Designing a nanobody against a transposase DDE domain protein

The nanobody in this design run covers a patch of loops, flanked by a helix end and short stretches of strand, on a transposase DDE domain-containing protein from Lactobacillaceae. The patch offers proline and aromatic rings, an acidic side chain and exposed backbone. All structures and binding outcomes here come from computation, and none has been measured.

The target sequence: MTGYSTRRCKNLIPIFQSIRSGLIEMSSYGDIAIIDSFPLPLCQDHRKFRAILFQCFADIGYNATKQKYYYGFKVHVVTDTQGLILNYELTPASIHDAKAAPEVIENCPCPFVIAGVGYVGKKLQHIFSQMGYQLWTPYRSNMRFAKQHNSRQLKKIRRRIESCFADLTRQGIEHTLTRSLGGLQMNIEAIMLTHNLEVMGMLQTSN

The starting nanobody: EVQLVESGGGVVQPGGSLRLSCVASRITLSFYPMAWYRQTPGNQRDWLATILANGKISYADSVKGRFTVSRDNAKNTVYLQMNSLRPEDTALYYCRDYKNSYWGQGTLVTVSS

Predicted complex (target, then binder):
């Protein structure tokens, strides 16, 4: 990884992050956040450069939806109930959701956090409580009172982050063709910013 | 800019009581979730209690039954009533507005004989 490409991309990232933060301050969001993650595989065309350029940051993870291992990253996202992105973090693909969650939720403006089964666990519940957040996770289907706990309303709310992920995919987040971590981070930041502008009705979408 | 000012801290003997206040400027507290935290040297802030805009309140297990949160909308103030104080309650106490990133200077509570 050359320092020149990384340095230029790094200088622009704080500006985009500041704009995104300002947009969040302008928006009207409630007290409920949603946390989830999605795989970010590196393109096959980058195999040789992947091994050299991303060696310290990318690794092998498992995509449960496609039932396949992949090389790359995981993107952890926090949204409100309208799909506005409140924060995101990029980790190696192998990092479990529960391990990443405390950093991702840090300074979240919503005291209630809804998450999926990948966040189940007493340890994480305790950590979130100590940070001032009430973490809700579904019960697994075989757990006591799962049907009452896994209400239809909560499932509906959780699906809003799926719509967010669909928009990020539409913008090409999975097909980023960069040769550096800084370039990847910049493209991701730009896509996240564009998504929030669309959620806030500040862009007209083509088609 | 939102400003939060905590007050009411002091020195108190074990078993005593104190009432902390958090006064806000430039926001109306009844529209925002607010919380109390405390911090001892070298440690991260620990959450104590949250009051939602709709008035619902939750407490950390360590203070439930001893601490009470209330809000006075006319004074734009959130209170933390602390009863049955213990030496381990000695800390710097902060209020927080979830929607803004600001933390006050805090108010020191010392529980000692």
């Amino acid at each position: 990884m050359t320092g020149y490409s990384t340095r230029r991309c790094k200088n622009l990232i704080p500006i985009f992050q500041s704009i995104r933060s300002g947009l969040i301050e302008m928006s009207s969001y409630g007290d409920i956040a949603i946390i989830d993650s999605f795989p970010l595989p590196l393109c096959q065309d980058h195999r040789k450069f992947r091994a050299i350029l991303f060696q310290c940051f990318a690794d092998i993870g498992y995509n449960a939806t496609k039932q396949k291992y992949y090389y790359g990253f995981k993107v952890h996202v926090v949204t409100d109930t309208q799909g506005l992105i409140l924060n995101y973090e990029l980790t190696p693909a192998s990092i479990h959701d529960a391990k990443a969650a405390p950093e991702v939720i840090e300074n979240c403006p919503c005291p209630f956090v809804i998450a999926g089964v990948g966040y189940v666990g007493k340890k994480l519940q305790h950590i979130f409580s100590q940070m001032g957040y009430q973490l809700w996770t579904p019960y697994r289907s075989n757990m006591r009172f799962a049907k009452q706990h896994n209400s239809r309303q909560l499932k509906k709310i959780r699906r809003r982050i799926e719509s967010c992920f669909a928009d990020l995919t539409r913008q090409g987040i999975e097909h980023t063709l960069t040769r550096s971590l800084g370039g990847l981070q910049m493209n991701i930041e730009a896509i996240m910013l564009t998504h929030n502008l669309e959620v806030m009705g500040m862009l007209q979408t083509s088609n | 800019e939102v400003q939060l000012v905590e007050s009411g801290g002091g020195v108190v003997q074990p078993g005593g009581s104190l009432r902390l206040s958090c006064v806000a400027s430039r926001i109306t507290l009844s529209f925002y979730p607010m919380a109390w935290y405390r911090q001892t040297p070298g440690n991260q802030r620990d959450w104590l209690a949250t009051i939602l805009a709709n008035g619902k309140i939750s407490y950390a297990d360590s203070v439930k039954g001893r601490f009470t949160v209330s809000r006075d909308n006319a004074k734009n103030t959130v209170y933390l009533q602390m009863n049955s104080l213990r030496p381990e309650d000695t800390a710097l106490y902060y209020c927080r507005d979830y929607k803004n990133s600001y933390w006050g200077q805090g108010t020191l509570v010392t529980v000692s004989s």

Residues are numbered sequentially along each chain, without an antibody numbering scheme. Each trial makes replacements in the parent, the best nanobody so far.

At the start, the binder's three variable loops all reach the target. Pro33 in CDR1 rests on target Pro111, and Leu52 in CDR2 on target Phe112. In CDR3, Arg96 and Tyr98 engage the target around Pro109 and Tyr133, while Lys99 lies against target Tyr29 and forms a salt bridge with Asp31. From the framework, Tyr37 and Trp47 meet target Gln130 through Gly132.

Trial 1 changes threonine 28 to aspartate and tyrosine 98 to phenylalanine, which is predicted to hurt binding badly. The variant has no reliable placement on the target. Thr28 in CDR1 has no stable contact, but Tyr98 sits against target Pro109, Pro111 and Tyr133 and hydrogen-bonds to the Gly132 backbone. Phenylalanine lacks the hydroxyl for that bond, a plausible cause of the loss.

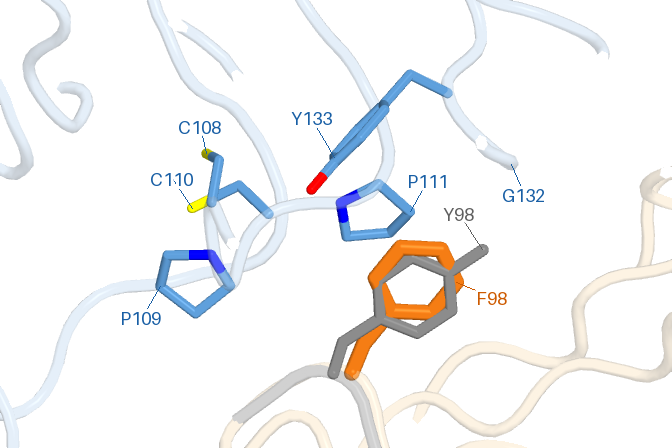
Tyrosine 98 to phenylalanine near target Pro109, Pro111, Gly132 and Tyr133, with the old side chain gray, the new one orange and the target blue. In every panel, a dashed line is a polar contact in that particular model; the description keeps to bonds found in a majority of the models.

In trial 2, the binder bearing leucine 52 to valine and asparagine 54 to threonine outperforms the parent in the prediction. Valine leans on target Phe112 just as leucine does, and neither residue at 54 holds a contact, so the contacts leave the gain unexplained. Both CDR2 replacements carry forward.

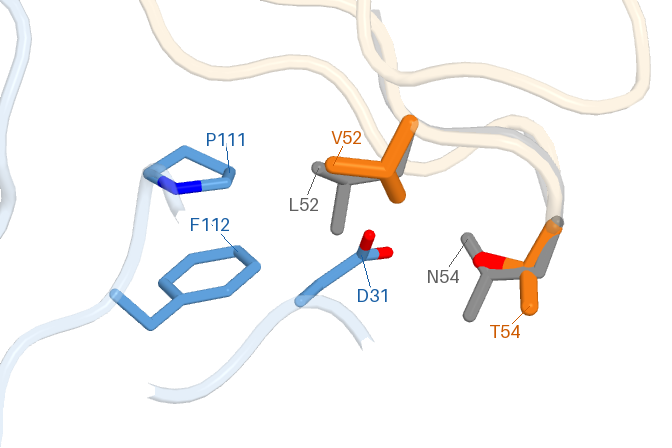
Leucine 52 to valine and asparagine 54 to threonine, with target Asp31, Pro111 and Phe112.

Here's the takeaway for trial 3, valine 52 to threonine and lysine 99 to tryptophan: predicted binding deteriorates sharply. No convincing complex emerges. Threonine puts a hydroxyl where valine meets target Phe112, and tryptophan puts a rigid ring where flexible Lys99 lies along target Tyr29 and bonds to its backbone. Either could be responsible.

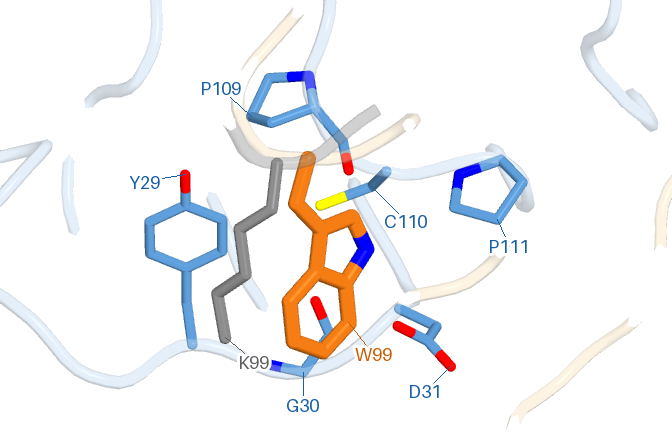
Lysine 99 to tryptophan, laid onto the parent's pose beside target Tyr29, Gly30 and Asp31.

Trial 4 brings proline 33 to glutamate, serine 58 to alanine and lysine 99 to arginine, and expected binding worsens greatly. The binder's position becomes uncertain. Glutamate brings charge to the nonpolar contact with target Pro111, and alanine cannot keep the hydrogen bond from Ser58 in CDR2 to target Gln134. Arginine preserves the charge at 99, though its effect cannot be separated from theirs.

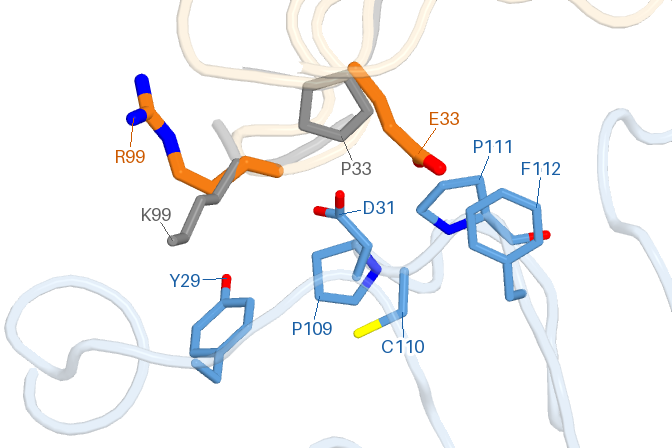
Lysine 99 to arginine and proline 33 to glutamate, overlaid on the parent's pose near target Tyr29, Asp31 and Pro111.

Trial 5 changes threonine 28 to aspartate, valine 52 to methionine and isoleucine 57 to leucine, which is predicted to help binding. Where valine reaches only target Phe112, the longer, flexible methionine also touches Asp31 and Pro111. Nearby, binder Thr50 now meets Pro111, and Ala53 and Thr54 form backbone hydrogen bonds with Asp31. Positions 28 and 57 stay out of contact, so a better seated CDR2 is the likely explanation, although methionine is not tested alone. All three replacements carry forward, and the tolerance of Asp28 points suspicion in trial 1 toward Phe98.

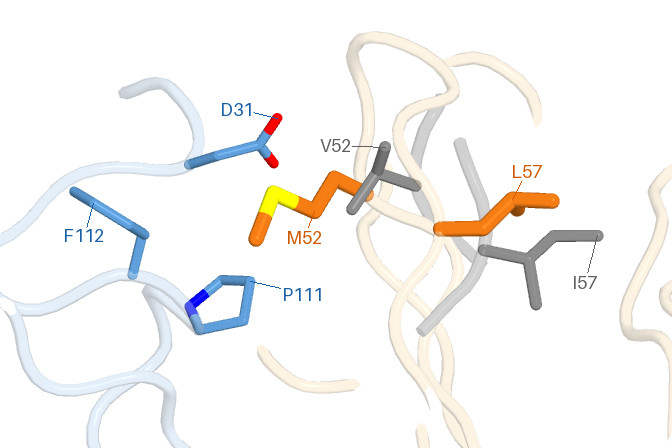
Valine 52 to methionine and isoleucine 57 to leucine, with target Asp31, Pro111 and Phe112.

In trial 6, the binder bearing proline 33 to phenylalanine, methionine 52 to valine and tyrosine 98 to arginine is predicted to underperform the parent by a wide margin. It finds no dependable pose. All three original residues touch target Pro111, so the variant probably disrupts that cluster, adding bulk at 33, shortening 52 and trading a ring for a charge at 98.

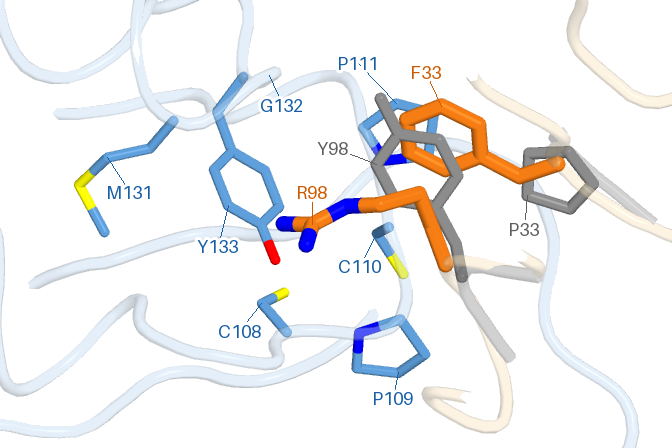
Tyrosine 98 to arginine and proline 33 to phenylalanine, placed on the parent's pose around target Pro109, Pro111 and Tyr133.

The takeaway for trial 7, proline 33 to arginine, methionine 52 to isoleucine and tyrosine 98 to phenylalanine, is that computed binding falls steeply. Again the complex is unresolved. Arginine may fit poorly against target Pro111, isoleucine has less reach than methionine, and phenylalanine cannot supply the bond to target Gly132.

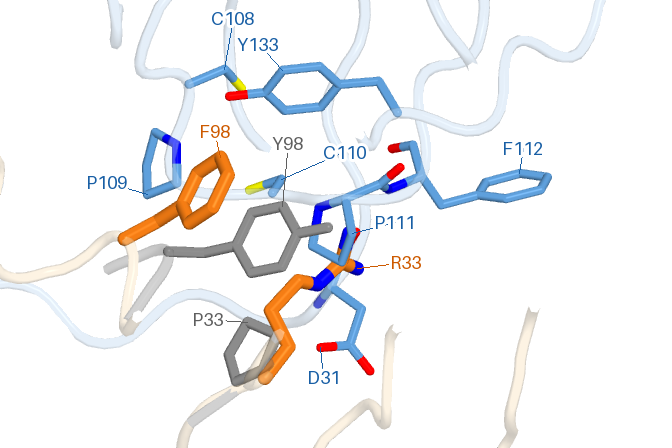
Tyrosine 98 to phenylalanine and proline 33 to arginine, overlaid on the parent's pose near target Pro109, Pro111 and Phe112.

Trial 8 brings serine 30 to arginine, tyrosine 32 to histidine and lysine 56 to arginine, and predicted binding improves. None of these CDR1 and CDR2 positions has a lasting target contact, before or after. Elsewhere, binder Lys99 gives up a hydrogen bond to the target Ser27 backbone and gains one to the Tyr29 backbone. The effect may be indirect, through loop shape or charge, but the contacts do not settle it. This variant becomes the parent.

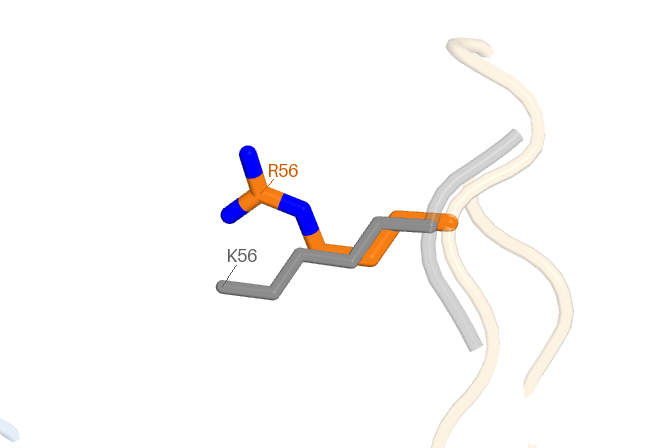
Lysine 56 to arginine, with no target residue near enough to draw.

Trial 9 changes methionine 52 to threonine, arginine 96 to leucine and tyrosine 98 to histidine, which is expected to hurt binding severely. No trustworthy pose results. Arg96 hydrogen-bonds to target Tyr133 and the Cys108 backbone, which a leucine side chain cannot do. The smaller residues at 52 and 98 probably also cover less of target Pro111.

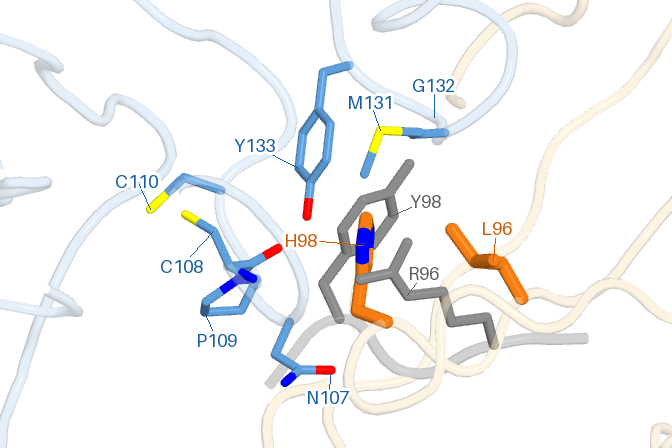
Tyrosine 98 to histidine and arginine 96 to leucine, with target Cys108, Pro109, Gly132 and Tyr133.

In trial 10, the binder bearing threonine 50 to arginine, arginine 96 to isoleucine and lysine 99 to arginine falls far below the parent in predicted binding. Its placement is unreliable. Isoleucine removes the polar group that bonds to target Cys108 and Tyr133, while a long, charged arginine may crowd the spot where Thr50 meets target Pro111.

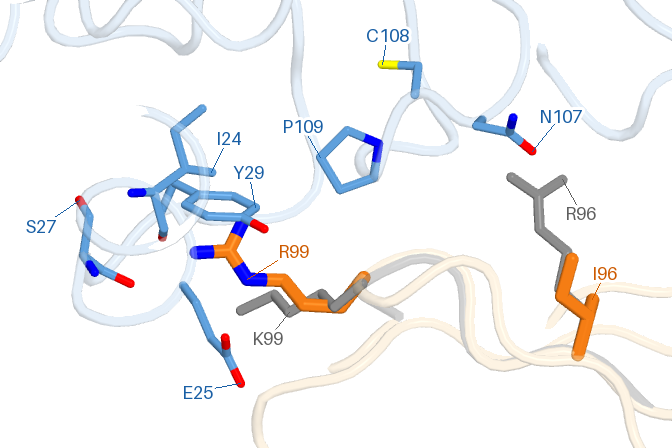
Lysine 99 to arginine and arginine 96 to isoleucine, laid onto the parent's pose near target Tyr29, Cys108 and Pro109.

For trial 11, methionine 52 to lysine, alanine 53 to glycine and tyrosine 98 to phenylalanine, the takeaway is that predicted binding holds about steady. The binder, however, sits differently. Lys52 leaves target Asp31, Pro111 and Phe112 to lie against Tyr29 and bond to its backbone. Gly53 loses the bond to Asp31 and only grazes target Glu25, while Phe98 keeps just Pro109. This alternative arrangement says little about what the parent's pose tolerates, and the parent stays.

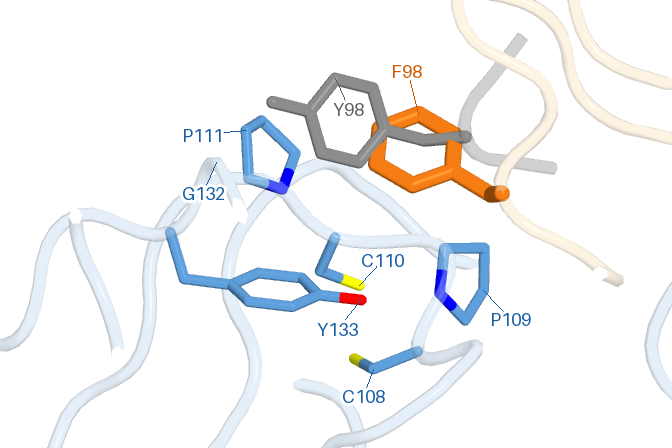
Tyrosine 98 to phenylalanine, with target Pro109, Pro111, Gly132 and Tyr133.

Trial 12 brings threonine 54 to asparagine, serine 58 to leucine and tyrosine 98 to valine, and modelled binding worsens greatly. The binder has no well-defined position. Each replacement disturbs a hydrogen bond to the target: Thr54 to Asp31, Ser58 to Gln134 and Tyr98 to Gly132. Valine also gives up the ring that spans the target's prolines.

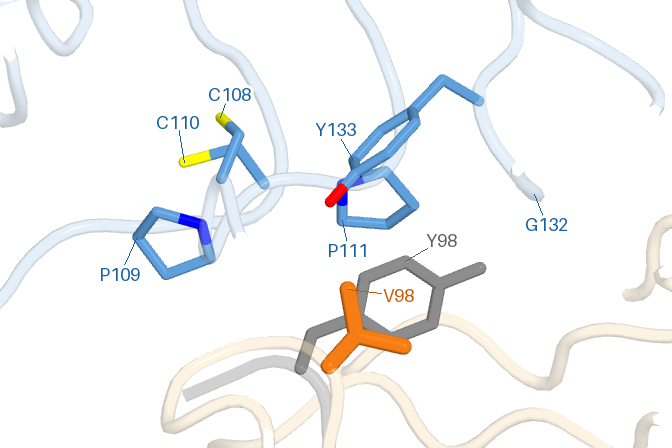
Tyrosine 98 to valine, placed on the parent's pose beside target Pro109, Pro111 and Tyr133.

Trial 13 changes proline 33 to leucine, methionine 52 to arginine and lysine 99 to glutamine, which is predicted to hurt binding heavily. No credible pose is found. Leucine and arginine both alter the fit around target Pro111, and glutamine shortens and neutralizes the side chain along target Tyr29. Their shares of the loss are unknown.

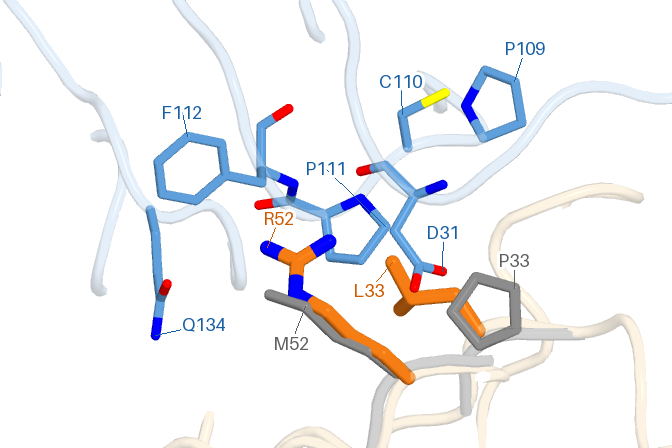
Methionine 52 to arginine and proline 33 to leucine, overlaid on the parent's pose near target Asp31, Pro111 and Phe112.

In trial 14, the binder bearing arginine 96 to isoleucine and lysine 99 to tyrosine is expected to do far worse than the parent. It has no settled pose. Both CDR3 residues lose their positive charge, and with it, presumably, their hydrogen bonds to the target backbone at Cys108 and Tyr29.

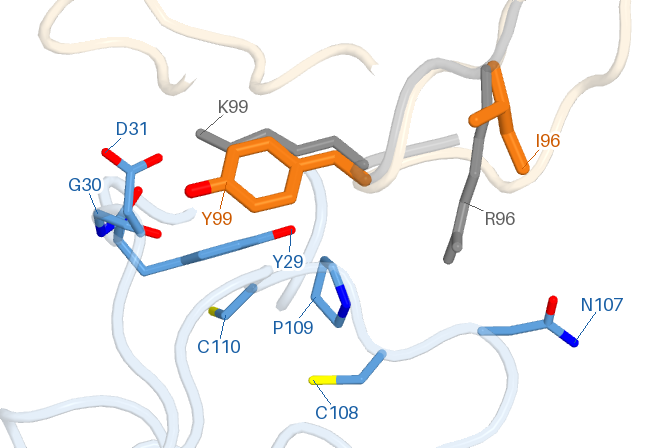
Lysine 99 to tyrosine and arginine 96 to isoleucine, laid onto the parent's pose near target Tyr29, Asp31 and Cys108.

Here's the takeaway for trial 15, tyrosine 98 to phenylalanine and serine 101 to glycine: predicted binding deteriorates sharply. Phe98 still touches target Pro109, Pro111 and Tyr133, but it meets Gly132 without a hydrogen bond. Binder Arg96 and Lys99 also lose their bonds to the Cys108 and Tyr29 backbones. This suggests that the tyrosine hydroxyl helps hold CDR3 in place. Position 101 has no stable contact either way, but glycine could loosen the loop too.

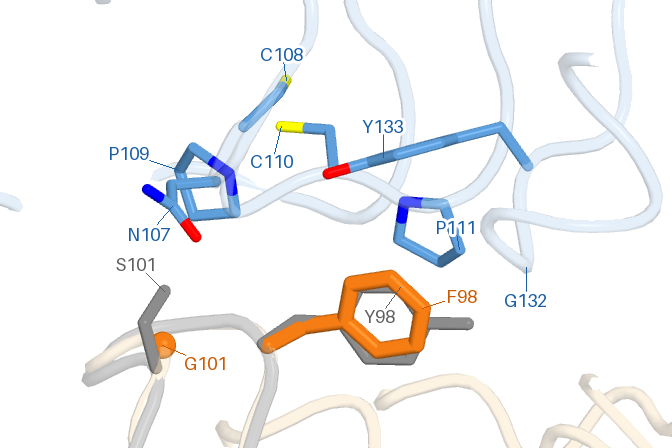
Tyrosine 98 to phenylalanine and serine 101 to glycine, with target Cys108, Pro109, Pro111, Gly132 and Tyr133.

Trial 16 brings proline 33 to serine, threonine 54 to proline and tyrosine 98 to histidine, and computed binding worsens greatly. The pose is again uncertain. Serine offers target Pro111 little nonpolar surface, proline lacks both the backbone NH and the hydroxyl available for bonding to target Asp31, and histidine may be too short to reach Gly132.

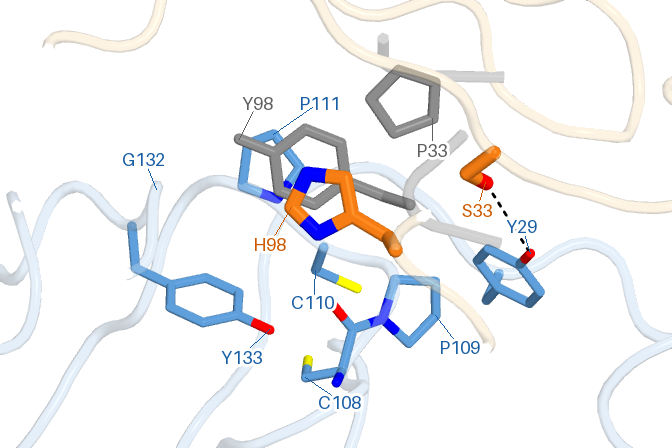
Tyrosine 98 to histidine and proline 33 to serine, placed on the parent's pose near target Pro109, Pro111 and Gly132.

Trial 17 changes threonine 50 to isoleucine, lysine 99 to arginine and serine 101 to threonine, which is predicted to hurt binding. Ile50 keeps the contact with target Pro111, and Thr101 gains one with Asn107. Arg99 retains target Tyr29 and adds hydrogen bonds to the Gly30 and Pro109 backbones and a salt bridge with Asp31. Meanwhile, binder Thr54 loses its side-chain bond to Asp31. Arginine may be competing for that aspartate, but whatever the cause, extra contacts do not guarantee a better prediction.

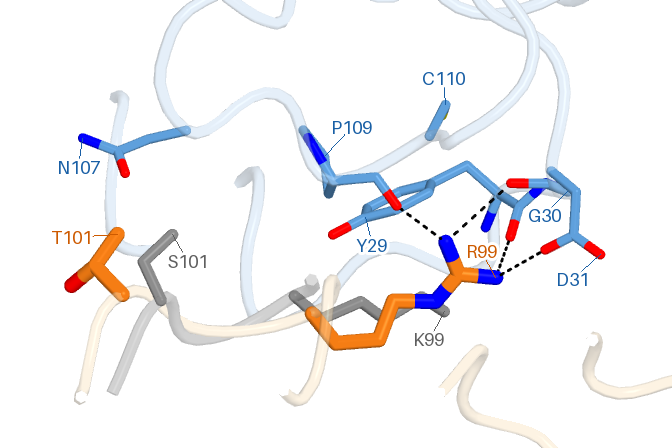
Lysine 99 to arginine and serine 101 to threonine, with target Tyr29, Asp31, Asn107 and Pro109.

The best design overall comes from trial 8. It carries Asp28, Arg30, His32, Met52, Thr54, Arg56 and Leu57, has a confidently modelled interface, and is predicted to bind far better than the start.

Its sequence: EVQLVESGGGVVQPGGSLRLSCVASRIDLRFHPMAWYRQTPGNQRDWLATIMATGRLSYADSVKGRFTVSRDNAKNTVYLQMNSLRPEDTALYYCRDYKNSYWGQGTLVTVSS

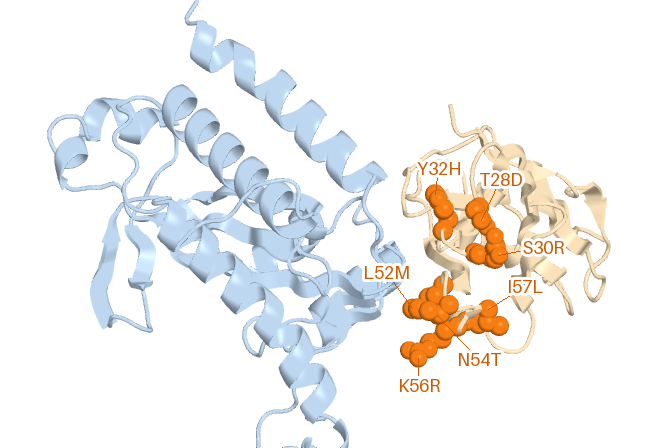
The final complex, with the target pale blue, the binder pale orange and the side chains that differ from the start as orange spheres.

Against this target, the predictions favor a binder that surrounds target Pro111 and bonds to the backbone nearby. In CDR3, that means tyrosine at 98 for both ring and hydroxyl, arginine at 96 for target Cys108 and Tyr133, and lysine at 99 along target Tyr29. Compact Pro33 and Thr50 flank the target proline, while a long, nonpolar methionine at 52 spans target Asp31, Pro111 and Phe112. Binder Ala53 and Thr54 bond to target Asp31, and Ser58 to Gln134. Framework Tyr37 and Trp47 cover target Met131 and Gly132, though neither is varied here.

The predictions disfavor variants that replace Pro33, make 96 nonpolar, swap out Lys99 or lose Tyr98, whose only tolerated replacement comes with a different pose. Because replacements always come in groups, these preferences are inferences. They suggest preserving the CDR3 contacts and seeking gains in CDR2 and at loop positions just outside the interface.